Sequence changes in a minibinder against a Pigmentibacter truncated hemoglobin

The target was the group 1 truncated hemoglobin from Pigmentibacter.

Target sequence: MSNTLYSKYGGFDAIQQVVSLFYKKVLASDNLYRFFENTDMTRLIEHQTQFFSTALGGPQGYDVKKIKAAHQNLKINEADFSEVVKLLKETLEEVKIEGNDINSILTAIGGFKNDIVTA

Starting binder sequence: PPSFFDAFLELIKASGNPFVYFVLMLLATVLYIMSRNALKREGEEEEAEELEEEFEEFEEEFEEIVNQ

Backbone model:
Amino acid sequence: MSNTLYSKYGGFDAIQQVVSLFYKKVLASDNLYRFFENTDMTRLIEHQTQFFSTALGGPQGYDVKKIKAAHQNLKINEADFSEVVKLLKETLEEVKIEGNDINSILTAIGGFKNDIVTA
Amino acid sequence: PPSFFDAFLELIKASGNPFVYFVLMLLATVLYIMSRNALKREGEEEEAEELEEEFEEFEEEFEEIVNQ
Repeated sequence: MSNTLYSKYGGFDAIQQVVSLFYKKVLASDNLYRFFENTDMTRLIEHQTQFFSTALGGPQGYDVKKIKAAHQNLKINEADFSEVVKLLKETLEEVKIEGNDINSILTAIGGFKNDIVTA
Repeated sequence: PPSFFDAFLELIKASGNPFVYFVLMLLATVLYIMSRNALKREGEEEEAEELEEEFEEFEEEFEEIVNQ
């Protein structure tokens, strides 16, 4: 018996709320908004909501798989990474996600920081 | 060292929780967009295209994991 985010939080509208709130916080960040100045945020939020709705229990939209490829370099410094994680934490708290789930995710992400962020 | 996307795939697979999948994918997506936009601004179009291909493969792998 699976417990899906789609089911638990009321489906498409719940996913849209989380995605929209997160990106709203990103755009309000003095450090992060510059990465999105030329990004159609409405389209981004719609795409992410659709993707998650499909992946987490909505209608299937894609059926072809590709082989994974390794990648090493992101243009993300430590301060930007930390700000993104902070805003993600705030989003999850605001929509009342269980604290144990939040803490587990943040701890794992913190453990990866030095492996992901160069310099 | 593991690639950015490989690190998130390993974390997703270890969790077994659909909510964790959603949160990690959202994080990976925003970091991808930030990196791709920075690369394009600096004129690194080939590297940005490579990152986009890797992200598309990552999205496909994520979908495979959550549909298991």

All structures and effects of sequence changes were computational predictions, not measurements.

(1) The first candidate carried L26->F/L31->A. In the starting template, binder L26 touched target F22, Y23 and F52, and binder L31 touched target I76, F81 and V84. The variant's predicted affinity fell below the template's. No reliable binding arrangement emerged, so crowding at 26 and lost packing at 31, both in helix 2, were only possible explanations.

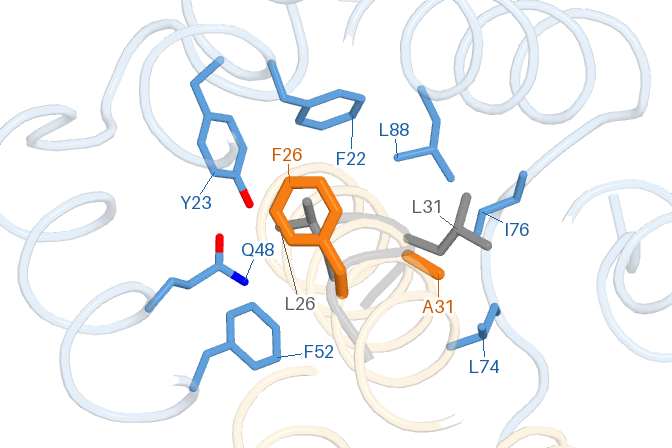
Binder L26->F/L31->A, with old side chains gray, new ones orange, and target residues including F22, Y23, F52 and I76 blue. Each close-up shows one of several predicted models, with close polar atoms joined by dashes; the text follows the consensus of the predictions, so the two can differ.

(2) In D6->E/T29->Q, binder D6 in helix 1 had lacked a stable partner, while T29 in helix 2 had hydrogen-bonded to target Q48. The changes seemed to help in the model, and the candidate became the template. E6 reached target I67 and A69, and Q29 kept the hydrogen bond while adding target F52. Longer side chains plausibly bridged gaps at either site.

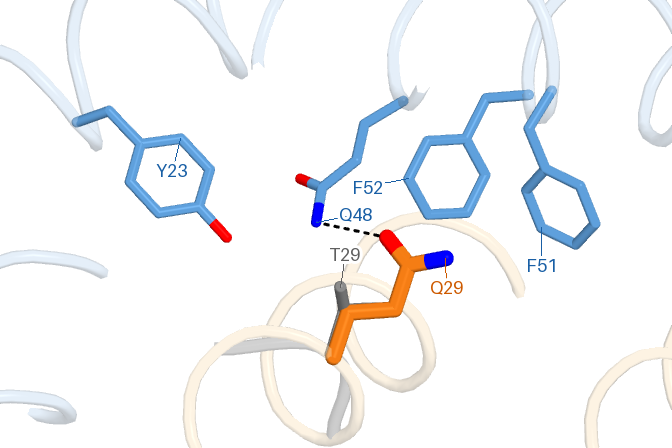
Binder T29->Q beside target Y23, Q48, F51 and F52.

(3) F4->L/L51->M altered two binder residues lying against target L74, with F4 also meeting target I116. The pair left predicted binding about as it was and was not kept. Those contacts persisted, while L4 added target D115 and M51 added target H71, suggesting that this patch tolerated other hydrophobic shapes.

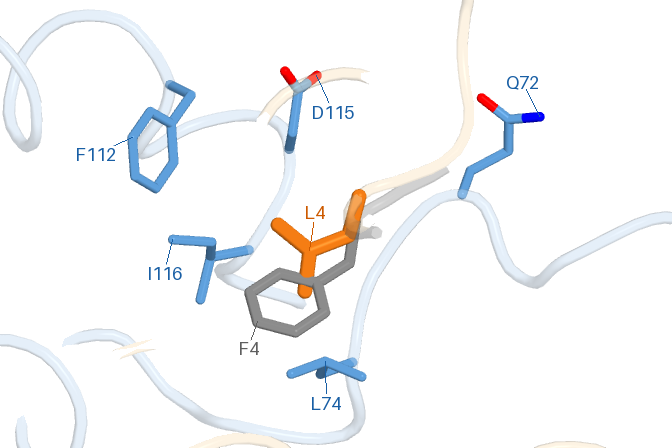
Binder F4->L near target L74, D115 and I116.

(4) Before L11->E/E57->N/E63->I, binder L11 rested on target A108 and F112, while in helix 3, E57 grazed target K68 and E63 met target F51. Computed affinity rose, and all three changes were kept. E11 retained the leucine's partners, N57 brushed target K65 and I67, and I63 touched target F51 and Y62. Isoleucine may have suited these aromatic rings better than a carboxylate, although its effect was not isolated.

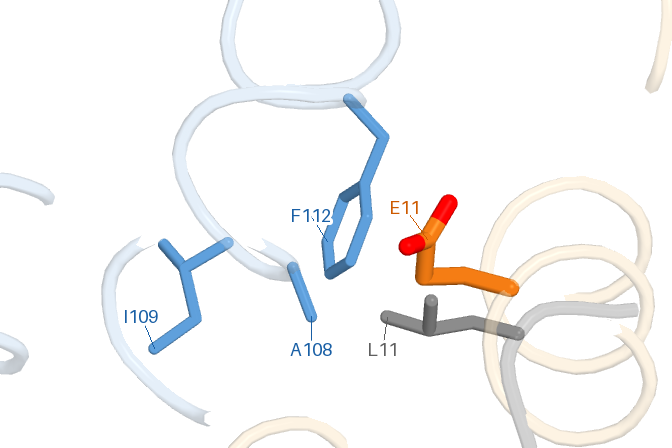
Binder L11->E against target A108, I109 and F112.

(5) F8->M/F19->I replaced two binder rings, F8 on target F112 and I116, and F19 on target L5, I97, D101 and I105. The changes appeared beneficial in the prediction and entered the template. M8 retained target F112, and I19 met target L5, K8, Y9 and D101. A backbone hydrogen bond formed between binder F4 and target H71, so smaller side chains perhaps let the binder settle differently.

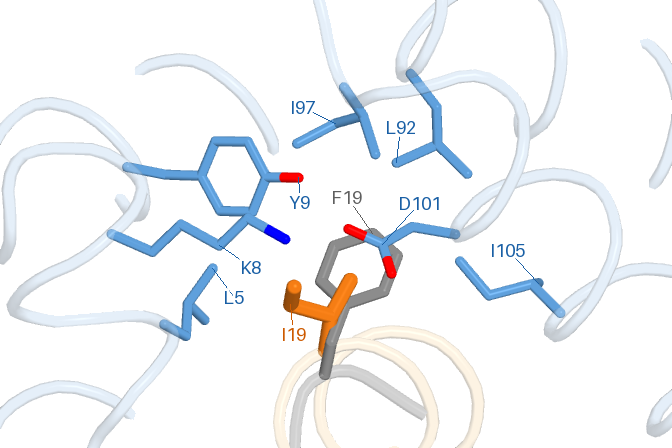
Binder F19->I among target L5, K8, Y9 and D101.

(6) In M8->Q/R41->K, binder M8 had touched target F112, and R41 had hydrogen-bonded to the backbone of target R34 despite their like charges. The pair weakened modelled binding and was dropped. The binder shifted, with Q8 only grazing target T107 and K41 grazing target R34 and E37. Losing either the nonpolar contact or the hydrogen bond could have been responsible.

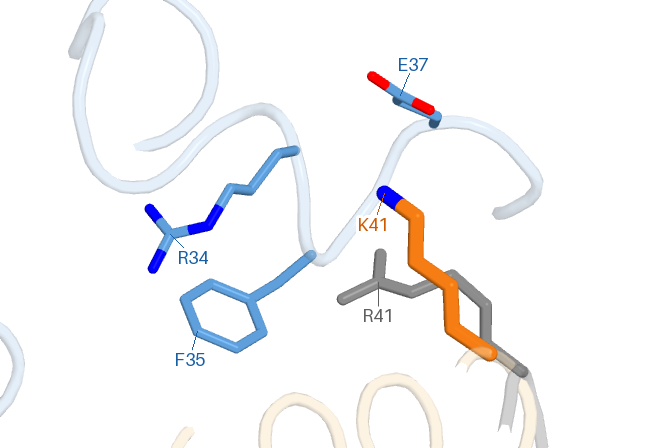
Binder R41->K near target R34, F35 and E37.

(7) F22->M/Q29->I changed helix 2, where binder F22 touched target L5, I15, V18 and F52, and Q29 touched target Q48 and F52. Predicted affinity stayed roughly level, and the template was retained. M22 met target F52 and L56, while I29 added target F51. Position 29 apparently did not require a polar group, though opposing effects may have cancelled.

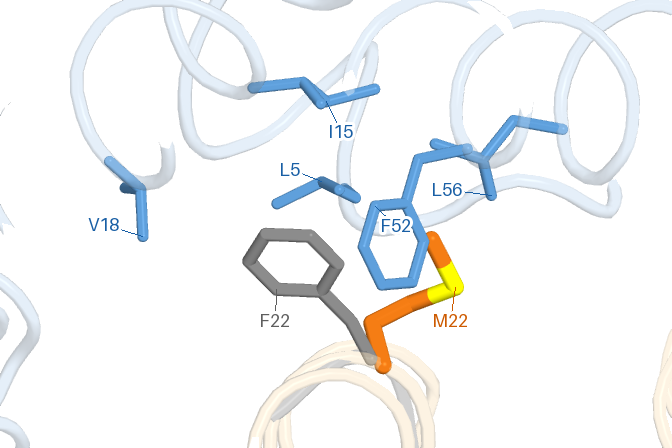
Binder F22->M among target L5, I15, V18, F52 and L56.

(8) Before L39->F/E64->Q, binder L39 had no persistent contact and E64 lay against target V64. The changes seemed to do nothing in the model and were set aside. F39 reached target K75 and Q64 stayed on target V64. Gains in packing were possibly offset by losses elsewhere, including the backbone bond to target H71.

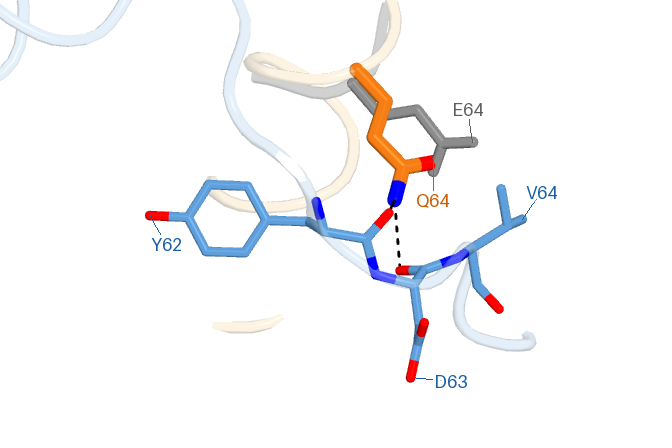
Binder E64->Q beside target Y62, D63 and V64.

(9) F22->M/E59->F again replaced the binder ring contacting target L5, I15, V18 and F52, along with a helix 3 glutamate on target F51. The pair weakened predicted binding and was discarded. M22 met target I15, F52 and L56, F59 gained no new partner, and binder L26 lost target F52. Because F22->M had been tolerated in candidate 7, E59->F or the combination was the likelier cause.

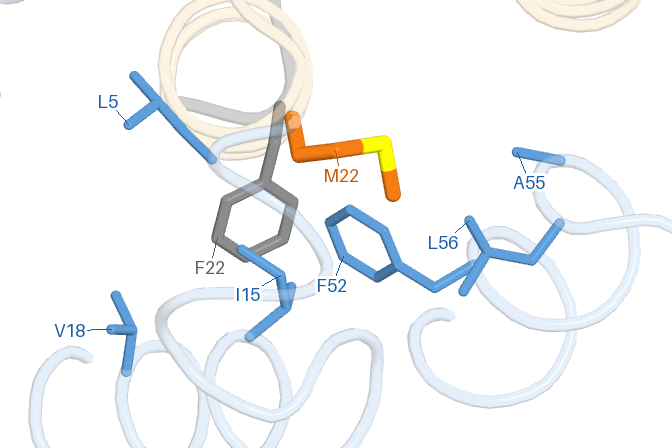
Binder F22->M near target I15, F52, A55 and L56.

(10) In M34->R/E59->K/Q68->V, binder M34 had nestled among target F35, F36, I76 and V84, E59 had touched target F51, and terminal Q68 had no regular partner. Computed affinity sank far below that of the template, which was retained. R34 formed a salt bridge with target D80 but lost target F36, I76 and V84; contacts at 59 and 68 were unchanged. Placing a charge in a hydrophobic pocket probably cost more than the bridge returned, although the other changes may have contributed.

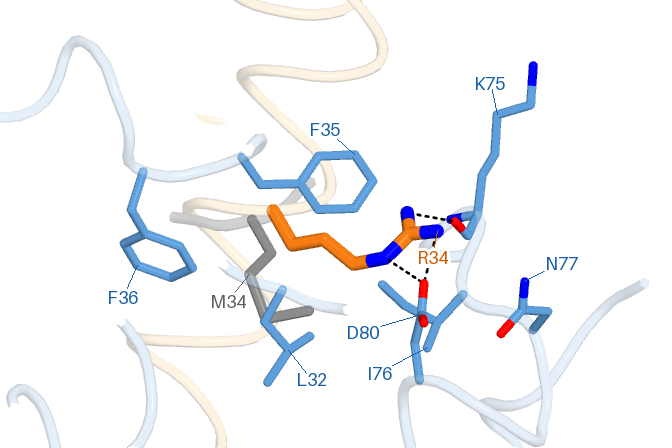
Binder M34->R among target F35, F36, I76 and D80.

(11) P1->S/V23->A altered the binder's first residue, which grazed target Q72, and a helix 2 valine touching target L88, L92 and I105. The changes were predicted to help and were carried forward. S1 hydrogen-bonded to target Q72, while A23 kept only target I105. Either the new polar anchor or an easier fit of helix 2 could have explained the gain.

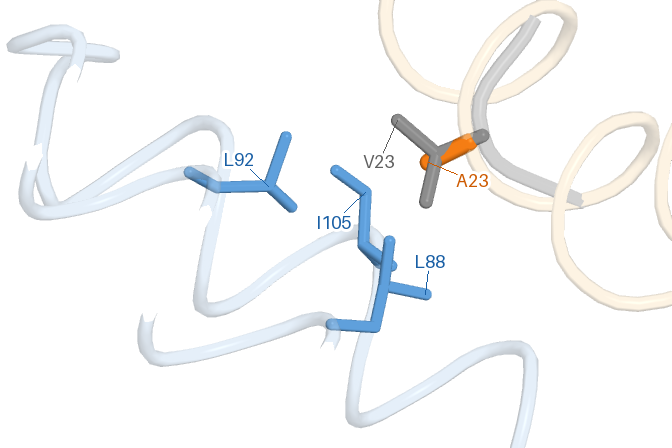
Binder V23->A facing target L88, L92 and I105.

(12) Before S3->G/A7->L/I33->V, binder S3 touched target A69, A7 skimmed target F112 and D115, and I33 met target F36 and L44. The set left modelled binding essentially unchanged and was not adopted. The G3 backbone bonded to target H71, L7 lay against target D115, and V33 kept the isoleucine's partners. Hydrogen bonds lost from binder S1 and E54 may have balanced the gains.

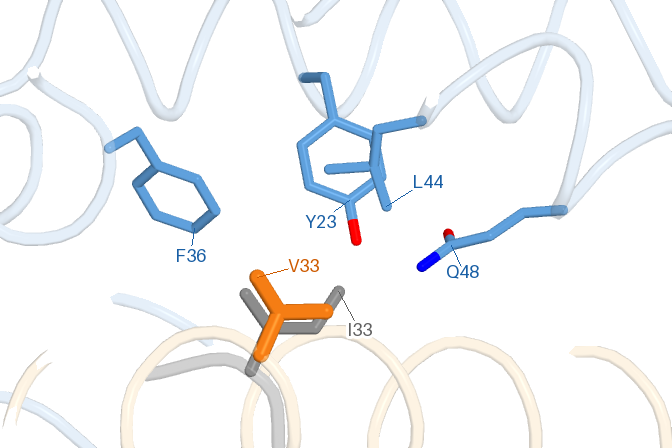
Binder I33->V beside target Y23, F36, L44 and Q48.

(13) The next candidate carried F4->L/P18->R/M25->L/N67->S. Binder F4 had contacted target H71, L74 and I116, P18 target L5, and M25 target F51 and F52, while N67 had bonded to the backbone of target A55. Predicted affinity dropped far below the template's, and the set was rejected. L4 lacked the backbone bond to target H71, R18 only brushed the target's N-terminus, and S67 had no stable contact, whereas L25 kept its partners. Several anchors probably loosened together.

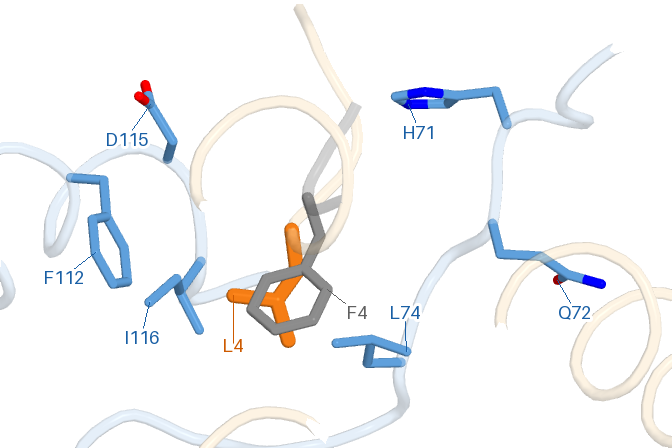
Binder F4->L near target H71, L74, F112 and I116.

(14) I33->V/E64->K shortened the binder residue on target F36 and L44 and reversed a charge lightly touching target Y62 and V64. The changes made no evident difference in the model, and the template stood. V33 preserved its contacts and K64 only grazed target V64, consistent with a nearly unaltered interface.

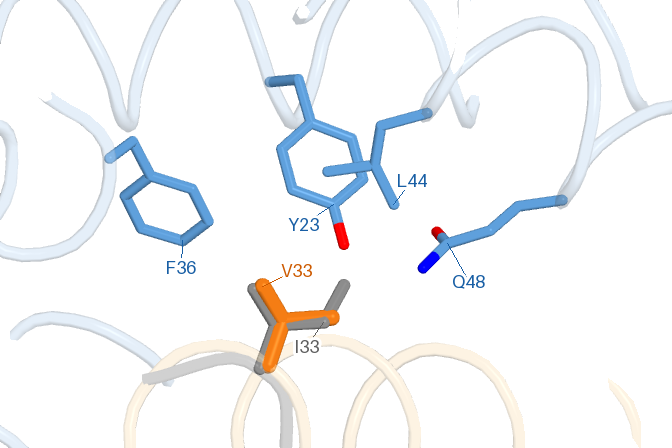
Binder I33->V against target F36 and L44.

(15) I33->V/N57->E/F62->Y/E64->K combined that pair with changes at binder N57, which touched target I67, and F62, which touched target F51 and A55. The set strengthened predicted binding and became the template. V33 kept its partners, the restored E57 bonded to the backbone of target K68, and binder Y62 retained target F51. K64 now lay along the target loop from P59 to Y62, despite the nearby positive charge of target K66. Given candidate 14, the gain probably required N57->E, F62->Y or both, perhaps to reseat helix 3.

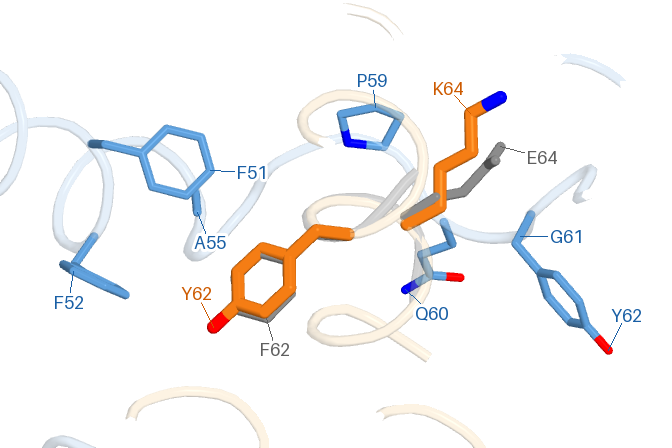
Binder F62->Y/E64->K with target F51, A55 and P59 through Y62.

(16) In E6->D/E54->F/E57->M, binder E6 had touched target I67, E54 had hydrogen-bonded to target A70 and H71, and E57 to target K68. Expected affinity remained about level, and the changes were not kept. D6 and M57 made only glancing contacts, while F54 covered target I67, K68 and A69. That packing, and a new salt bridge from binder E44 to target K75, may have compensated for the lost bonds.

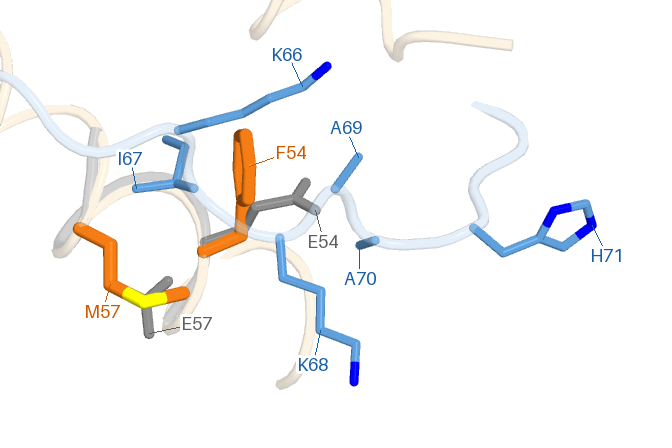
Binder E54->F/E57->M along target K66 through H71.

(17) Before I19->L/E57->K/E61->Q/N67->S, binder I19 touched target Y9 and D101. Binder E57, E61 and N67 bonded to the target backbone at K68, at D63, and at A55 and G57, respectively. The changes seemed to hurt in the prediction and were dropped. L19 added target L5, K57 skimmed target I67, and Q61 moved to target V64. Of those backbone bonds, only the one to target A55 survived, suggesting a looser hold on the loop.

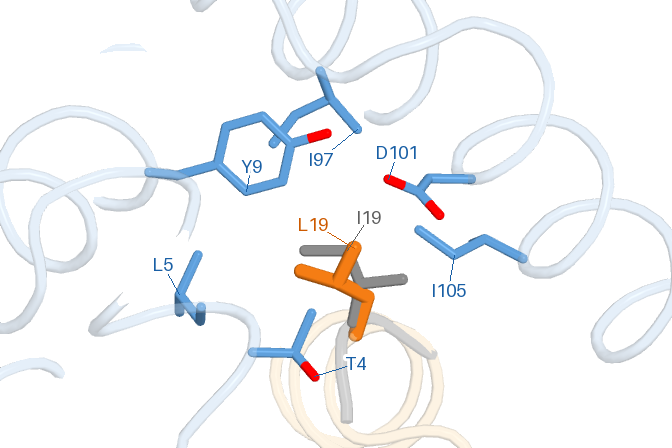
Binder I19->L among target L5, Y9 and D101.

(18) E61->R/K64->E reversed two binder charges, E61 on target Y62, D63 and I67, and K64 on target P59 through Y62. The pair left computed binding much as it was, and the template was retained. R61 merely brushed target K66, and E64 target V64. The reduced loop contacts did not explain the level outcome.

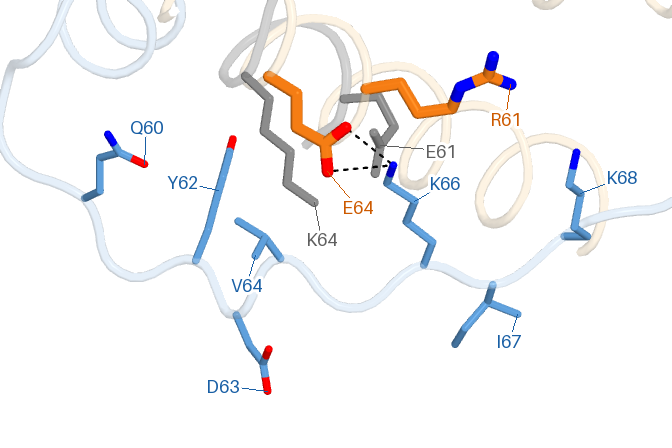
Binder E61->R/K64->E near target Y62, D63, V64 and K66.

(19) Y62->F/K64->E reverted the binder tyrosine on target F51 and the lysine on target P59 through Y62. Predicted affinity fell below the template's, and the pair was discarded. F62 regained target A55 and E64 met target V64, but binder I63 and N67 lost target G58, and N67 its bond to target Q60. Since K64->E had been tolerated in candidate 18, the tyrosine plausibly mattered, alone or with the lysine.

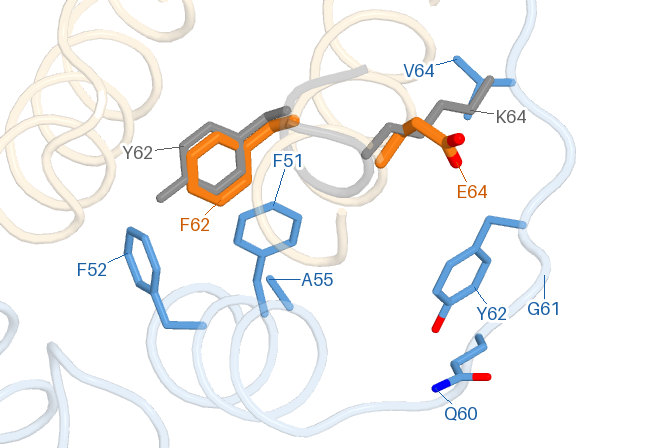
Binder Y62->F/K64->E with target F51, A55, Q60 and V64.

Candidate 15 was the best design, combining the changes retained from candidates 2, 4, 5, 11 and 15. It was predicted to bind far better than the starting design, with a confidently modelled interface.

Final binder sequence: SPSFFEAMLEEIKASGNPIVYFALMLLAQVLYVMSRNALKREGEEEEAEELEEEFEEFEEEYIKIVNQ

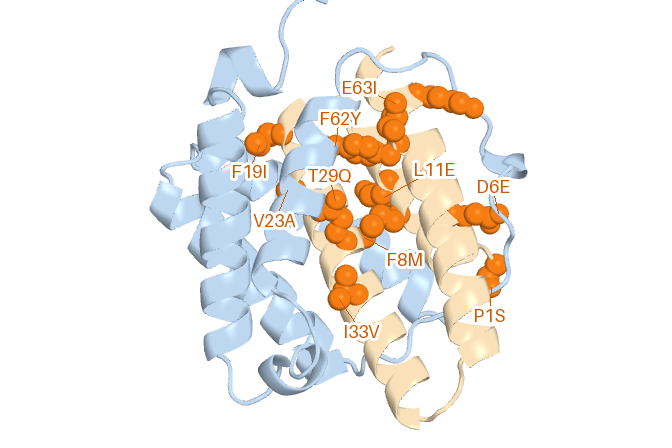
The final complex, with the target pale blue, the binder pale orange, and side chains differing from the start as orange spheres.

Overall, the predictions favored a largely hydrophobic helix 2 as the core of the interface. Binder F22 and M25 met target F52, binder L26 and V30 met target F22, and binder L31 and M34 covered target I76 and V84. More bulk was not always preferred: the best design had isoleucine at 19, alanine at 23 and valine at 33, with glutamine at 29 reaching target Q48 and F52. Near the binder's N-terminus, it used S1 to bond to target Q72, E6 to reach target I67, and nonpolar F4 and M8 to cover target F112.

In helix 3, the predictions favored binder Y62 and I63 against target F51, with E57, K64 and N67 along the neighboring target loops, although positions 54, 57, 61 and 64 accepted other chemistry in some combinations. They disfavored candidates that put a charge at 34, enlarged 26 while shrinking 31, replaced E59, paired a polar residue at 8 with loss of R41, or shortened N67. Because every candidate carried several changes, these preferences at individual positions remained inferences.